# Minibinder against the horse LINE-1 ORF1 protein

## The target and its site

The target was the ORF1 protein of the LINE-1 retrotransposable element from horse (*Equus caballus*); the sequence shown may be a single domain of it. LINE-1 ORF1 proteins bind RNA and are needed for the element to copy itself.

Target sequence: MKNTMDQIKQNTDSLNARVDNIEEQISIIEDRQAEWRQTEEERELRIKKNEENLREIMDSMRSKNIRIIGIPENMEKENGAESVLNEIIEENFLNLGINGEMSVEEGFRSPRFVNVKRPTARHIIVKLANRNDKERILREVRKKKRITYKGAPIRLSADFSTETLQAKREW

The binder was a 73-residue minibinder with three helices.

Starting binder sequence: SMAMLRQNARMLEPIVGDLPFRDPDVQRRMHALLDRLEALVFGPDDSAPVQDEAVDIIDEMIRMSYDVLRASQ

Modelled complex:
Amino acid sequence: MKNTMDQIKQNTDSLNARVDNIEEQISIIEDRQAEWRQTEEERELRIKKNEENLREIMDSMRSKNIRIIGIPENMEKENGAESVLNEIIEENFLNLGINGEMSVEEGFRSPRFVNVKRPTARHIIVKLANRNDKERILREVRKKKRITYKGAPIRLSADFSTETLQAKREW
Amino acid sequence: SMAMLRQNARMLEPIVGDLPFRDPDVQRRMHALLDRLEALVFGPDDSAPVQDEAVDIIDEMIRMSYDVLRASQ
């Protein structure tokens, strides 16, 4: 009756089986971790590509917009934002000849909703029918130091997103 | 990362608001996708399945945005 020796052998065999099982479970976990790491890397590449595409879409949508700053609220209501833009051009840019009237696709105040009093008038966004007209106007704006509407100072600029403006400042 | 997904969602808000939709069904779907995306990326769950769904939604919204812009030309 080798009771102690038999029990040691049984316990050793049981321990070896548990170690084998643990080693197999570790291998499964390691394979899963490698898969997760690869999946995360692929997702990050997709997200970076998506940011590039979103910026391209934003630039495309804003490529024909001009932002007008300094026009008192509701001044555009009778004749629309197109009339305001044409008056600014006539007042400031005598040499900016465009055959026919400048075509505006739409004009609006930004932001569209106002639920409180504001210390300054909202900006007017004017979407032109073509980019060439926008670029001609902004080229002349960069040459002039002072732009006016009915004698009062205003500003004209390209319609950049907040992120694009931050990038430009960091230059 | 979830921070990058949140930034993508913030970029999509003004895009959806300003896209020249001609089909109201496409407009409704785009707004529904934006609502779902915002619930995912600004919610508390940052697990891989949540991030995967968010990326898939962004991919779809980008594709739809190009289609809308192409149709408006």
């Amino acid at each position: 009756m080798k009771n102690t020796m038999d029990q040691i052998k049984q316990n050793t065999d049981s321990l070896n089986a548990r170690v084998d099982n643990i080693e197999e479970q570790i291998s499964i976990i390691e394979d899963r971790q490698a898969e997760w790491r690869q999946t995360e890397e692929e997702r990050e590449l997709r997200i970076k590509k998506n940011e590039e595409n979103l910026r391209e879409i934003m630039d495309s949508m804003r490529s024909k917009n001009i932002r007008i700053i300094g026009i008192p609220e509701n001044m555009e209501k009778e004749n629309g934002a197109e009339s305001v833009l044409n008056e600014i051009i006539e007042e400031n840019f005598l040499n900016l000849g465009i055959n026919g009237e400048m075509s505006v696709e739409e004009g609006f105040r930004s932001p569209r909703f106002v639920n409180v009093k504001r210390p300054t008038a909202r900006h007017i966004i004017v979407k032109l029918a073509n980019r060439n007209d926008k670029e001609r106007i902004l080229r002349e704006v960069r040459k002039k130091k002072r732009i006016t509407y009915k004698g009062a100072p205003i500003r004209l600029s390209a319609d950049f997103s907040t992120e694009t403006l931050q990038a430009k400042r960091e230059w | 990362s979830m921070a990058m997904l949140r930034q993508n969602a913030r970029m999509l808000e003004p895009i959806v608001g300003d896209l020249p939709f001609r089909d109201p069904d496409v407009q409704r779907r785009m707004h529904a996708l934006l609502d779902r995306l915002e619930a995912l990326v600004f919610g508390p769950d940052d697990s891989a399945p949540v991030q995967d769904e968010a990326v898939d939604i962004i991919d779809e919204m980008i594709r739809m945005s190009y289609d809308v812009l192409r149709a408006s030309q």

Everything here about structure and binding was computed; nothing was measured at the bench.

The site was mostly one long target helix, from Arg43 to Arg62, with a strand and loop region around Phe108 to Phe113 beside it. The helix offered a greasy strip (Ile47, Leu54, Ile57, Met58, Met61) flanked by charged and polar residues (Arg43, Arg46, Asn50, Glu51, Glu56). In the starting model, binder helix 1 laid Met4, Leu5, Met11, Leu12 and Ile15 along the strip. Helix 3 added Ile62 and Leu69, and set Asp52, Asp56 and Asp59 against the arginines. Each mutant below was compared with the incumbent, the best design so far, which at the outset was this starting binder.

## The Arg112 loop and the start of helix 1

The first mutant put arginine in place of Pro20, in the loop after binder helix 1. The substitution was predicted to be neutral for binding, so the incumbent stayed. Pro20 had no steady target contact, whereas Arg20 formed a salt bridge with target Glu106 and packed against target Arg112. The attraction to Glu106 may have been offset by placing two positive side chains together.

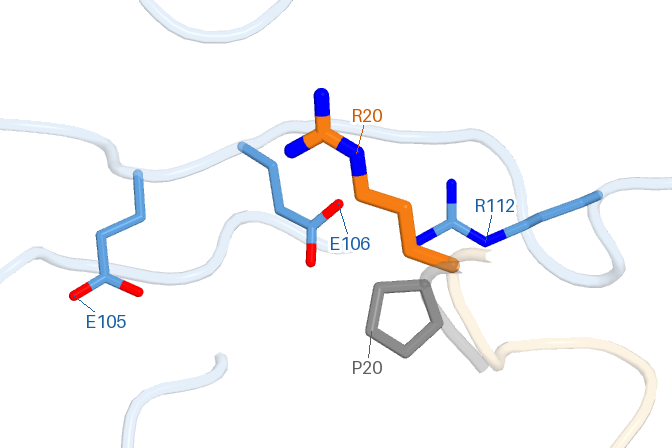
Close-up of arginine in place of Pro20, with the old binder laid onto the new pose: old side chain gray, new one orange, and target Glu105, Glu106 and Arg112 blue. Each close-up shows one of several predicted models, with close polar atoms joined by dashes; the text follows the consensus of the predictions, so the two can differ.

The next mutant combined histidine in place of Gln7, methionine in place of Gln27 and glutamate in place of Asp59. Bottom line: predicted binding was unaffected, and the incumbent was kept. On helix 1, His7 gained a hydrogen bond to target Glu163, which Gln7 had only grazed. On helix 2, Met27 reached target Phe113, where Gln27 had touched nothing steadily. On helix 3, Glu59 kept the salt bridge with target Arg46 but packed on Asn50 instead of hydrogen bonding to it. That loss may have balanced the gains.

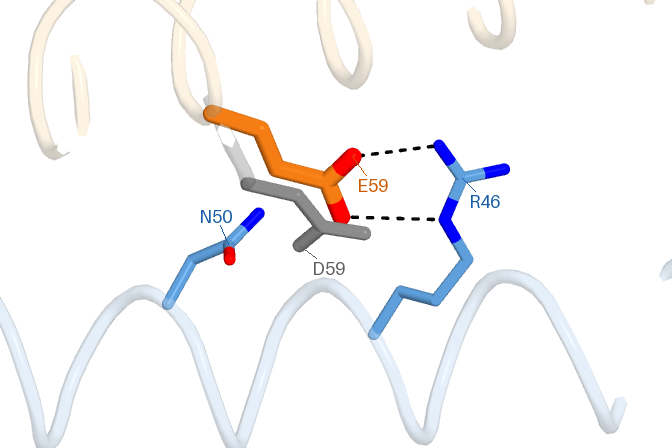
Close-up of glutamate in place of Asp59, with target Arg46 and Asn50.

Here alanine in place of Met4, near the start of helix 1, was examined alone. Modelled binding was neither enhanced nor diminished, and Met4 stayed in the incumbent. Met4 had covered target Ile47 and Lys48; the much smaller Ala4 only skimmed Ile47. The loss of greasy surface was plain, so this end of the interface probably contributed little to the prediction.

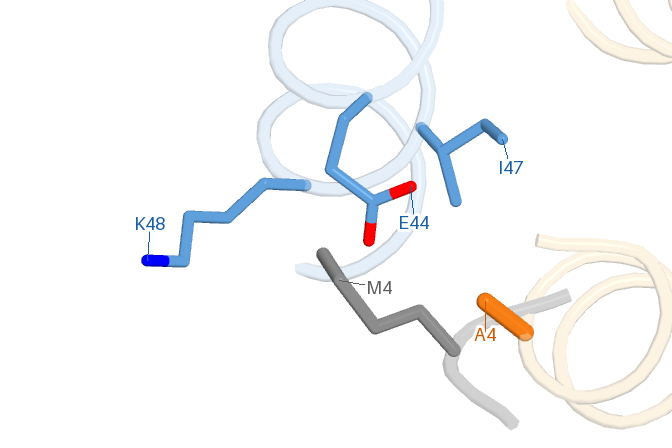
Close-up of alanine in place of Met4, with target Glu44, Ile47 and Lys48.

## The charged edge of helix 3

The entry for a triple mutant, with valine in place of Pro14, glutamate in place of Asp56 and glutamine in place of Tyr66, listed a null predicted effect. The incumbent did not change. Val14, on helix 1, packed on target Met58, where Pro14 had only brushed Arg62. Glu56 preserved the salt bridge with target Arg46, as its matching charge would suggest. Gln66 still lay on target Ile57 but lost the tyrosine's hydrogen bond to target Glu56.

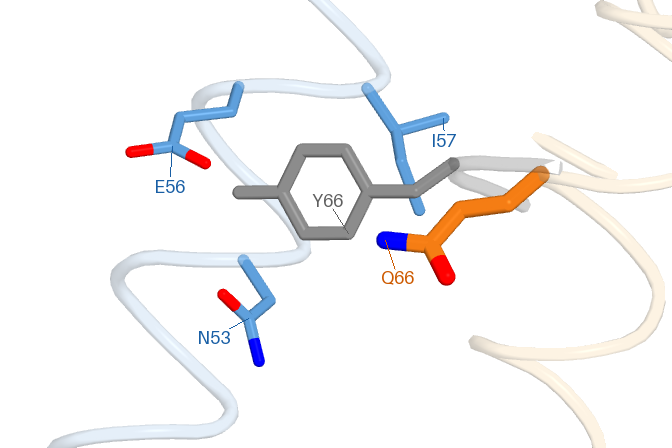
Close-up of glutamine in place of Tyr66, with target Asn53, Glu56 and Ile57.

Glutamate in place of Asp59 was then tried by itself. It was likely neutral for binding relative to the incumbent, which was retained. The salt bridge with target Arg46 survived, while the hydrogen bond to target Asn50 disappeared. Keeping the negative charge was probably what mattered more here.

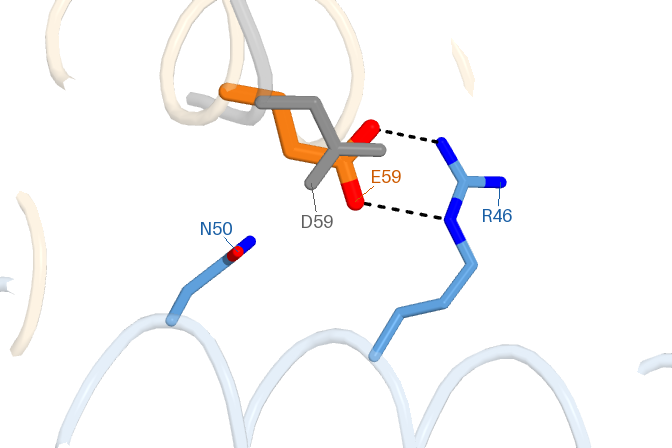
Close-up of glutamate in place of Asp59, made alone, with target Arg46 and Asn50.

Another mutant carried glutamate in place of Asn8, phenylalanine in place of Ala48 and alanine in place of Asp56. Bottom line: binding was predicted to be unchanged, and the substitutions were not carried forward. Asn8 had packed on target Leu54 alone; Glu8 spread over Ile47, Asn50, Glu51 and Leu54 and hydrogen bonded to the backbone of Glu51. Phe48 packed on target Arg43, which Ala48 had hardly met, and Gln7 gained a hydrogen bond to Glu51. Against this, Ala56 lost the salt bridge with Arg46, Ile15 left Leu54, and Gln51 and Val55 left Arg43. Gains and losses plausibly cancelled.

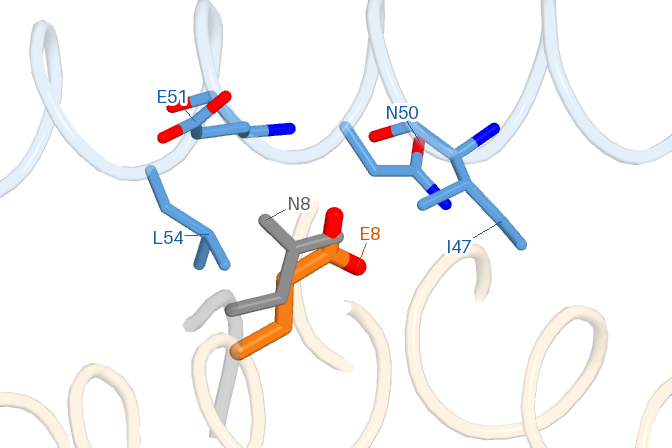
Close-up of glutamate in place of Asn8, with target Ile47, Asn50, Glu51 and Leu54.

Here glutamate in place of Pro49, glutamate in place of Asp59 and arginine in place of Tyr66 were examined together. Predicted binding was unaffected, and the incumbent remained. Position 49 had no steady target contact before or after. Glu59 again held Arg46 but not Asn50. Arg66 exchanged the tyrosine's hydrogen bond to target Glu56 for a salt bridge with it, and added packing and a hydrogen bond to Asn53 while staying on Ile57. The opposite charges suited each other, but the contacts do not show why the set brought no net gain.

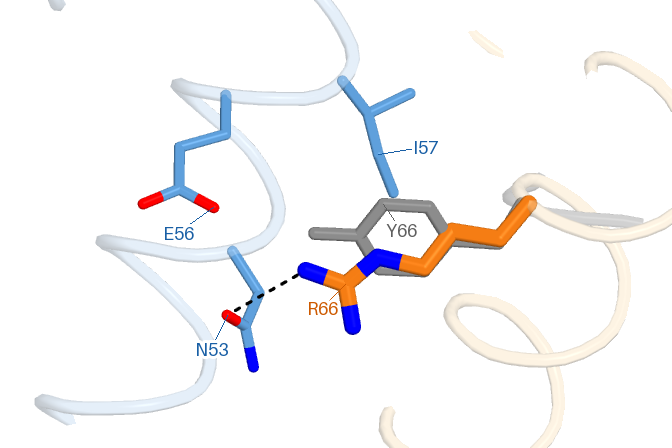
Close-up of arginine in place of Tyr66, with target Asn53, Glu56 and Ile57.

## Helix 1 along the greasy strip

The entry for histidine in place of Gln7, now on its own, listed a null effect on modelled binding, and Gln7 was kept. Gln7 had lightly touched target Glu163; this time His7 packed on target Glu51 instead. With His7 settling on different partners in two models, neither contact looked firmly anchored.

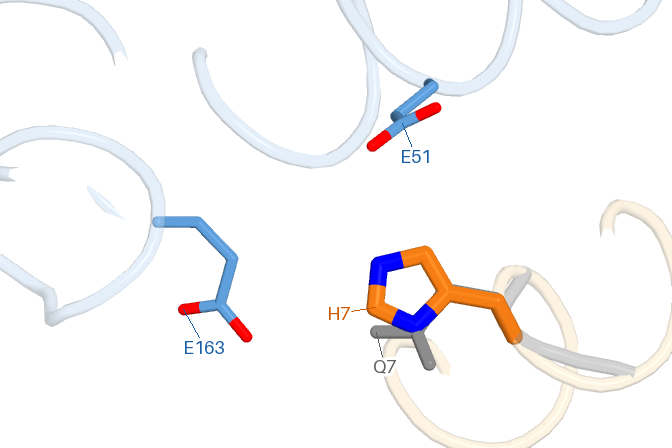
Close-up of histidine in place of Gln7, with the old binder laid onto the new pose and target Glu51 and Glu163 drawn.

Valine in place of Asp18, at the end of helix 1, was likely neutral for binding by prediction, leaving the incumbent as it was. Asp18 had made only slight contact with target Met61 and Arg112. Val18 packed on Met61, a greasy match, but gave up a negative charge near Arg112, which may explain the balance.

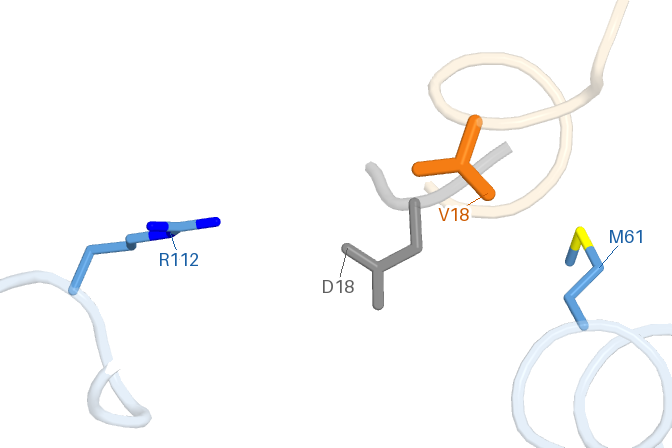
Close-up of valine in place of Asp18, with target Met61 and Arg112.

Next came isoleucine in place of Leu5, tyrosine in place of Met11 and lysine in place of Leu19. Bottom line: no change in expected binding, and no change of incumbent. Ile5 stayed on target Ile47. Met11 had packed on Glu51, Leu54, Arg55 and Met58; Tyr11 kept the first two, dropped the others and reached Leu165. Lys19 lost the packing of Leu19 on Met61 and only grazed Glu106. Elsewhere, Asn8 gained a hydrogen bond to the backbone of Ile47 and packing on Glu51, and Asp18 packed on Met61, while Met4 lost Lys48 and Ile15 lost Leu54. The contacts were reshuffled rather than clearly increased.

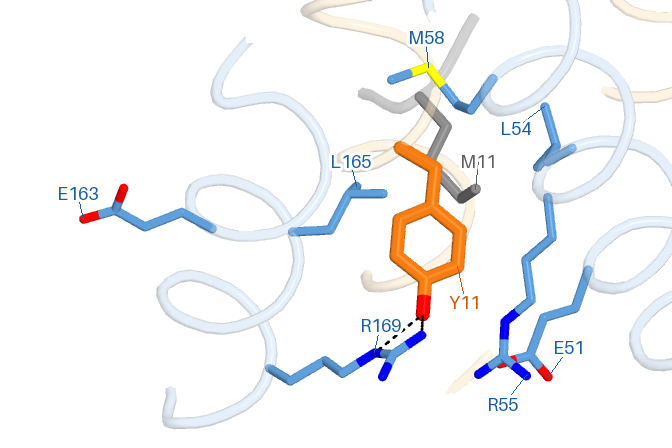
Close-up of tyrosine in place of Met11, with target Glu51, Leu54, Arg55, Met58, Glu163, Leu165 and Arg169.

Here tryptophan in place of Met11 was examined alone. Predicted binding was unaffected, and Met11 was kept. Trp11 held on to target Glu51, Leu54 and Met58 and swapped Arg55 for Glu163. Tyr66 gained packing on Asn53, but Met4 lost Lys48 and Ile15 lost Leu54. The bulkier ring may have displaced about as much contact as it made.

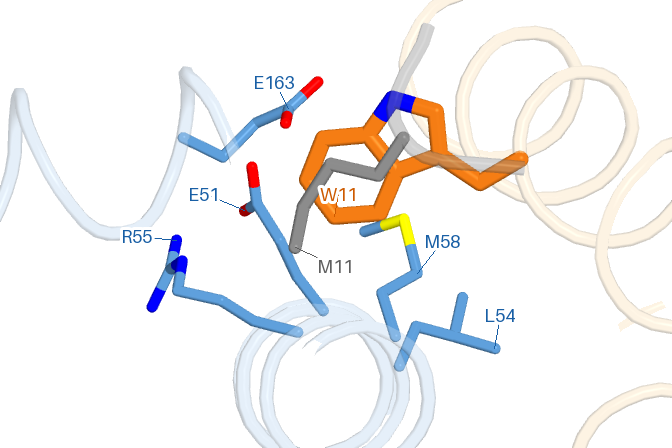
Close-up of tryptophan in place of Met11, with target Glu51, Leu54, Arg55, Met58 and Glu163.

## Helix 3 at Tyr66 and Asp52

The entry for lysine in place of Tyr66 listed its predicted effect on binding as null, and the incumbent stood. Lys66 still packed on target Ile57 but lost the hydrogen bond to target Glu56. Its positive charge could in principle have paired with Glu56, yet the model showed no such salt bridge.

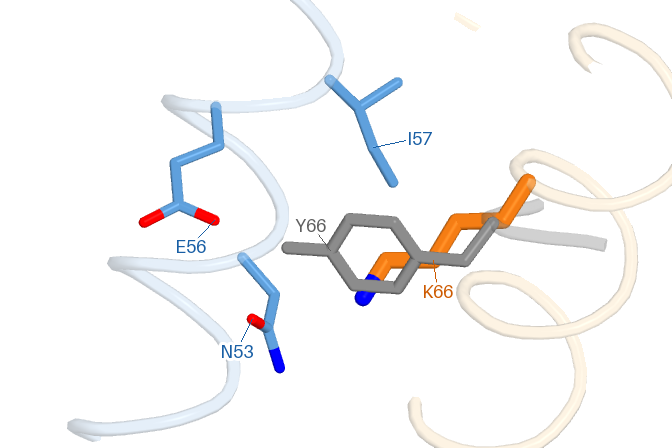
Close-up of lysine in place of Tyr66, with target Asn53, Glu56 and Ile57.

Serine in place of Asp52 was likely neutral for binding in the model, and Asp52 was retained. The aspartate's salt bridge with target Arg43 became a hydrogen bond from the uncharged serine. That remaining polar link may have been enough at this edge.

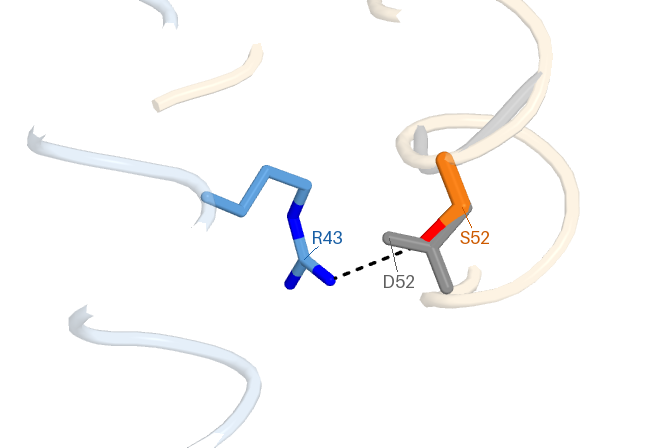
Close-up of serine in place of Asp52, with the old binder laid onto the new pose and target Arg43 drawn.

## Helix 2 and Phe113

This mutant placed phenylalanine in place of His31, on helix 2. Bottom line: improved predicted binding, and the mutant became the new incumbent. His31 had no steady target contact, whereas Phe31 packed on target Phe113. Asp18 also came to pack on target Phe108. Two aromatic, greasy side chains meeting is a likely reason for the gain.

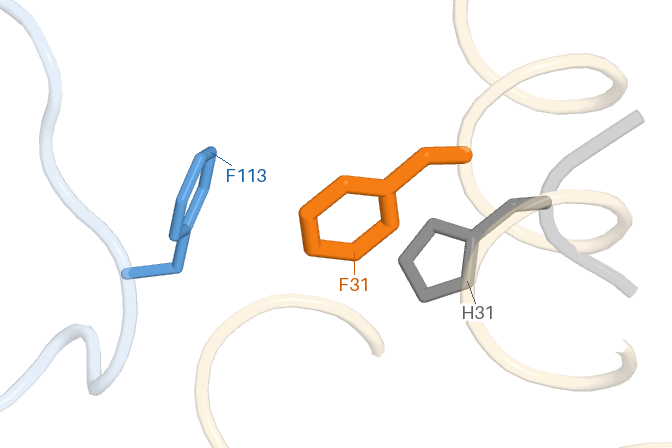
Close-up of phenylalanine in place of His31, with target Phe113.

## Position 66 beside Glu56

Here arginine in place of Ala3, leucine in place of Phe21 and arginine in place of Tyr66 were examined on the Phe31 background. Predicted binding was enhanced, and all three substitutions were carried forward into a new incumbent. Positions 3 and 21 had no steady target contact before or after. Tyr66 had packed only on target Ile57 in this background; Arg66 kept that, added packing and a hydrogen bond to Asn53, and formed a salt bridge with Glu56. The backbone of Leu19 also gained a hydrogen bond to target Arg112. The charge pairing at Glu56 probably helped, but the three substitutions were not separated, so the credit cannot be assigned.

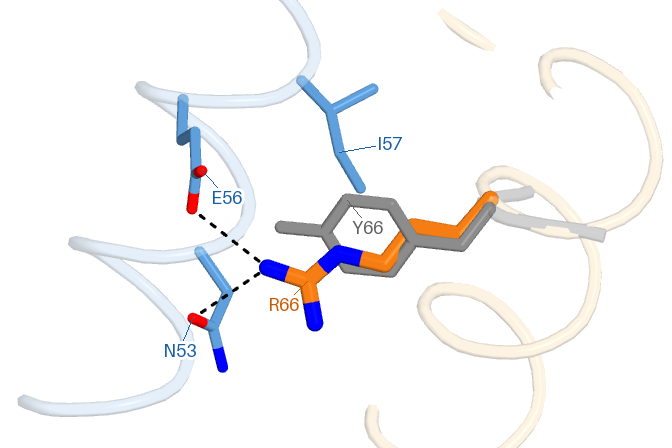
Close-up of arginine in place of Tyr66 on the Phe31 background, with target Asn53, Glu56 and Ile57.

## Helix 2 at Asp35, helix 3 at Asp56

The entry for arginine in place of Asp35, on helix 2, listed its predicted effect on binding as unfavorable, so Asp35 was restored. Neither side chain had a steady target contact, and the contacts do not explain the loss.

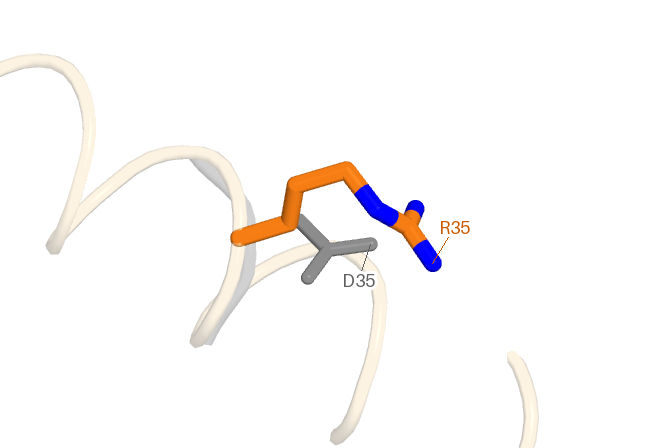
Close-up of arginine in place of Asp35, where no target residue was close enough to be drawn.

Serine in place of Asp56 was likely neutral for predicted binding, and the incumbent was kept. Asp56 had held a salt bridge with target Arg46; Ser56 had no steady target contact. Asp59 also paired with Arg46 in the incumbent, which may have softened the loss.

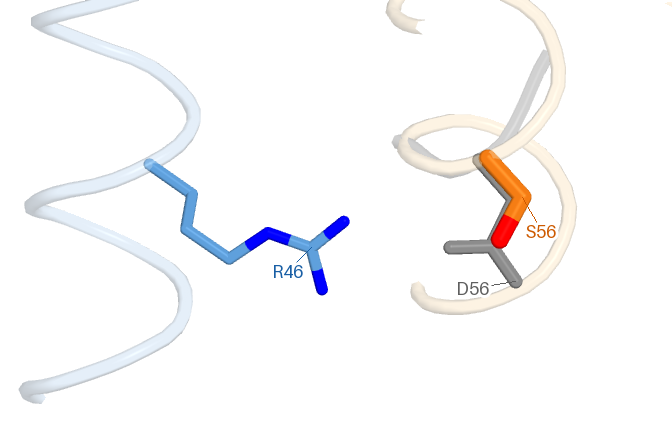
Close-up of serine in place of Asp56, with target Arg46.

## The best design

The best design was the incumbent carrying Arg3, Leu21, Phe31 and Arg66. It was predicted to bind far better than the starting binder, with a confidently modelled interface.

Best binder sequence: SMRMLRQNARMLEPIVGDLPLRDPDVQRRMFALLDRLEALVFGPDDSAPVQDEAVDIIDEMIRMSRDVLRASQ

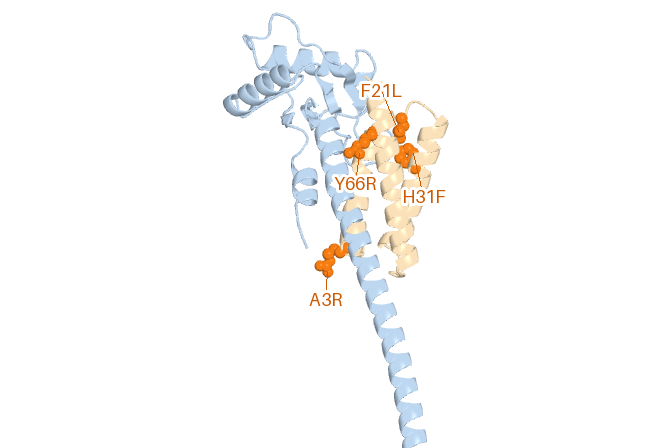
The whole complex, target pale blue and binder pale orange, with the side chains that differ from the start as orange spheres.

## What this target wants from a binder

The predictions favored a greasy core, a charged edge and an aromatic contact to the side. In the core, Met11, Leu12 and Ile15 on helix 1, with Ile62 and Leu69 on helix 3, covered the target strip from Leu54 to Met61. Of these, only position 11 was varied: tryptophan alone was neutral, as was tyrosine in company, so it seems to accept large side chains without rewarding them. Met4 could shrink to alanine at no predicted cost.

Along the edge, acidic side chains at 52, 56 and 59 suited target Arg43 and Arg46, but no single one looked essential: serine at 52 or 56 and glutamate at 59 were each neutral alone.

The clearest lesson was at position 31, where an aromatic side chain facing target Phe113 was favored on its own. Arginine at 66 matched target Glu56, but its benefit remains uncertain: it appeared in one neutral set and one improved set, never alone. Lysine there, without the salt bridge, was neutral.

The substitution to avoid was arginine at 35, even though that position lies away from the target. More generally, an added contact was no guarantee of better predicted binding, as positions 7 and 20 showed.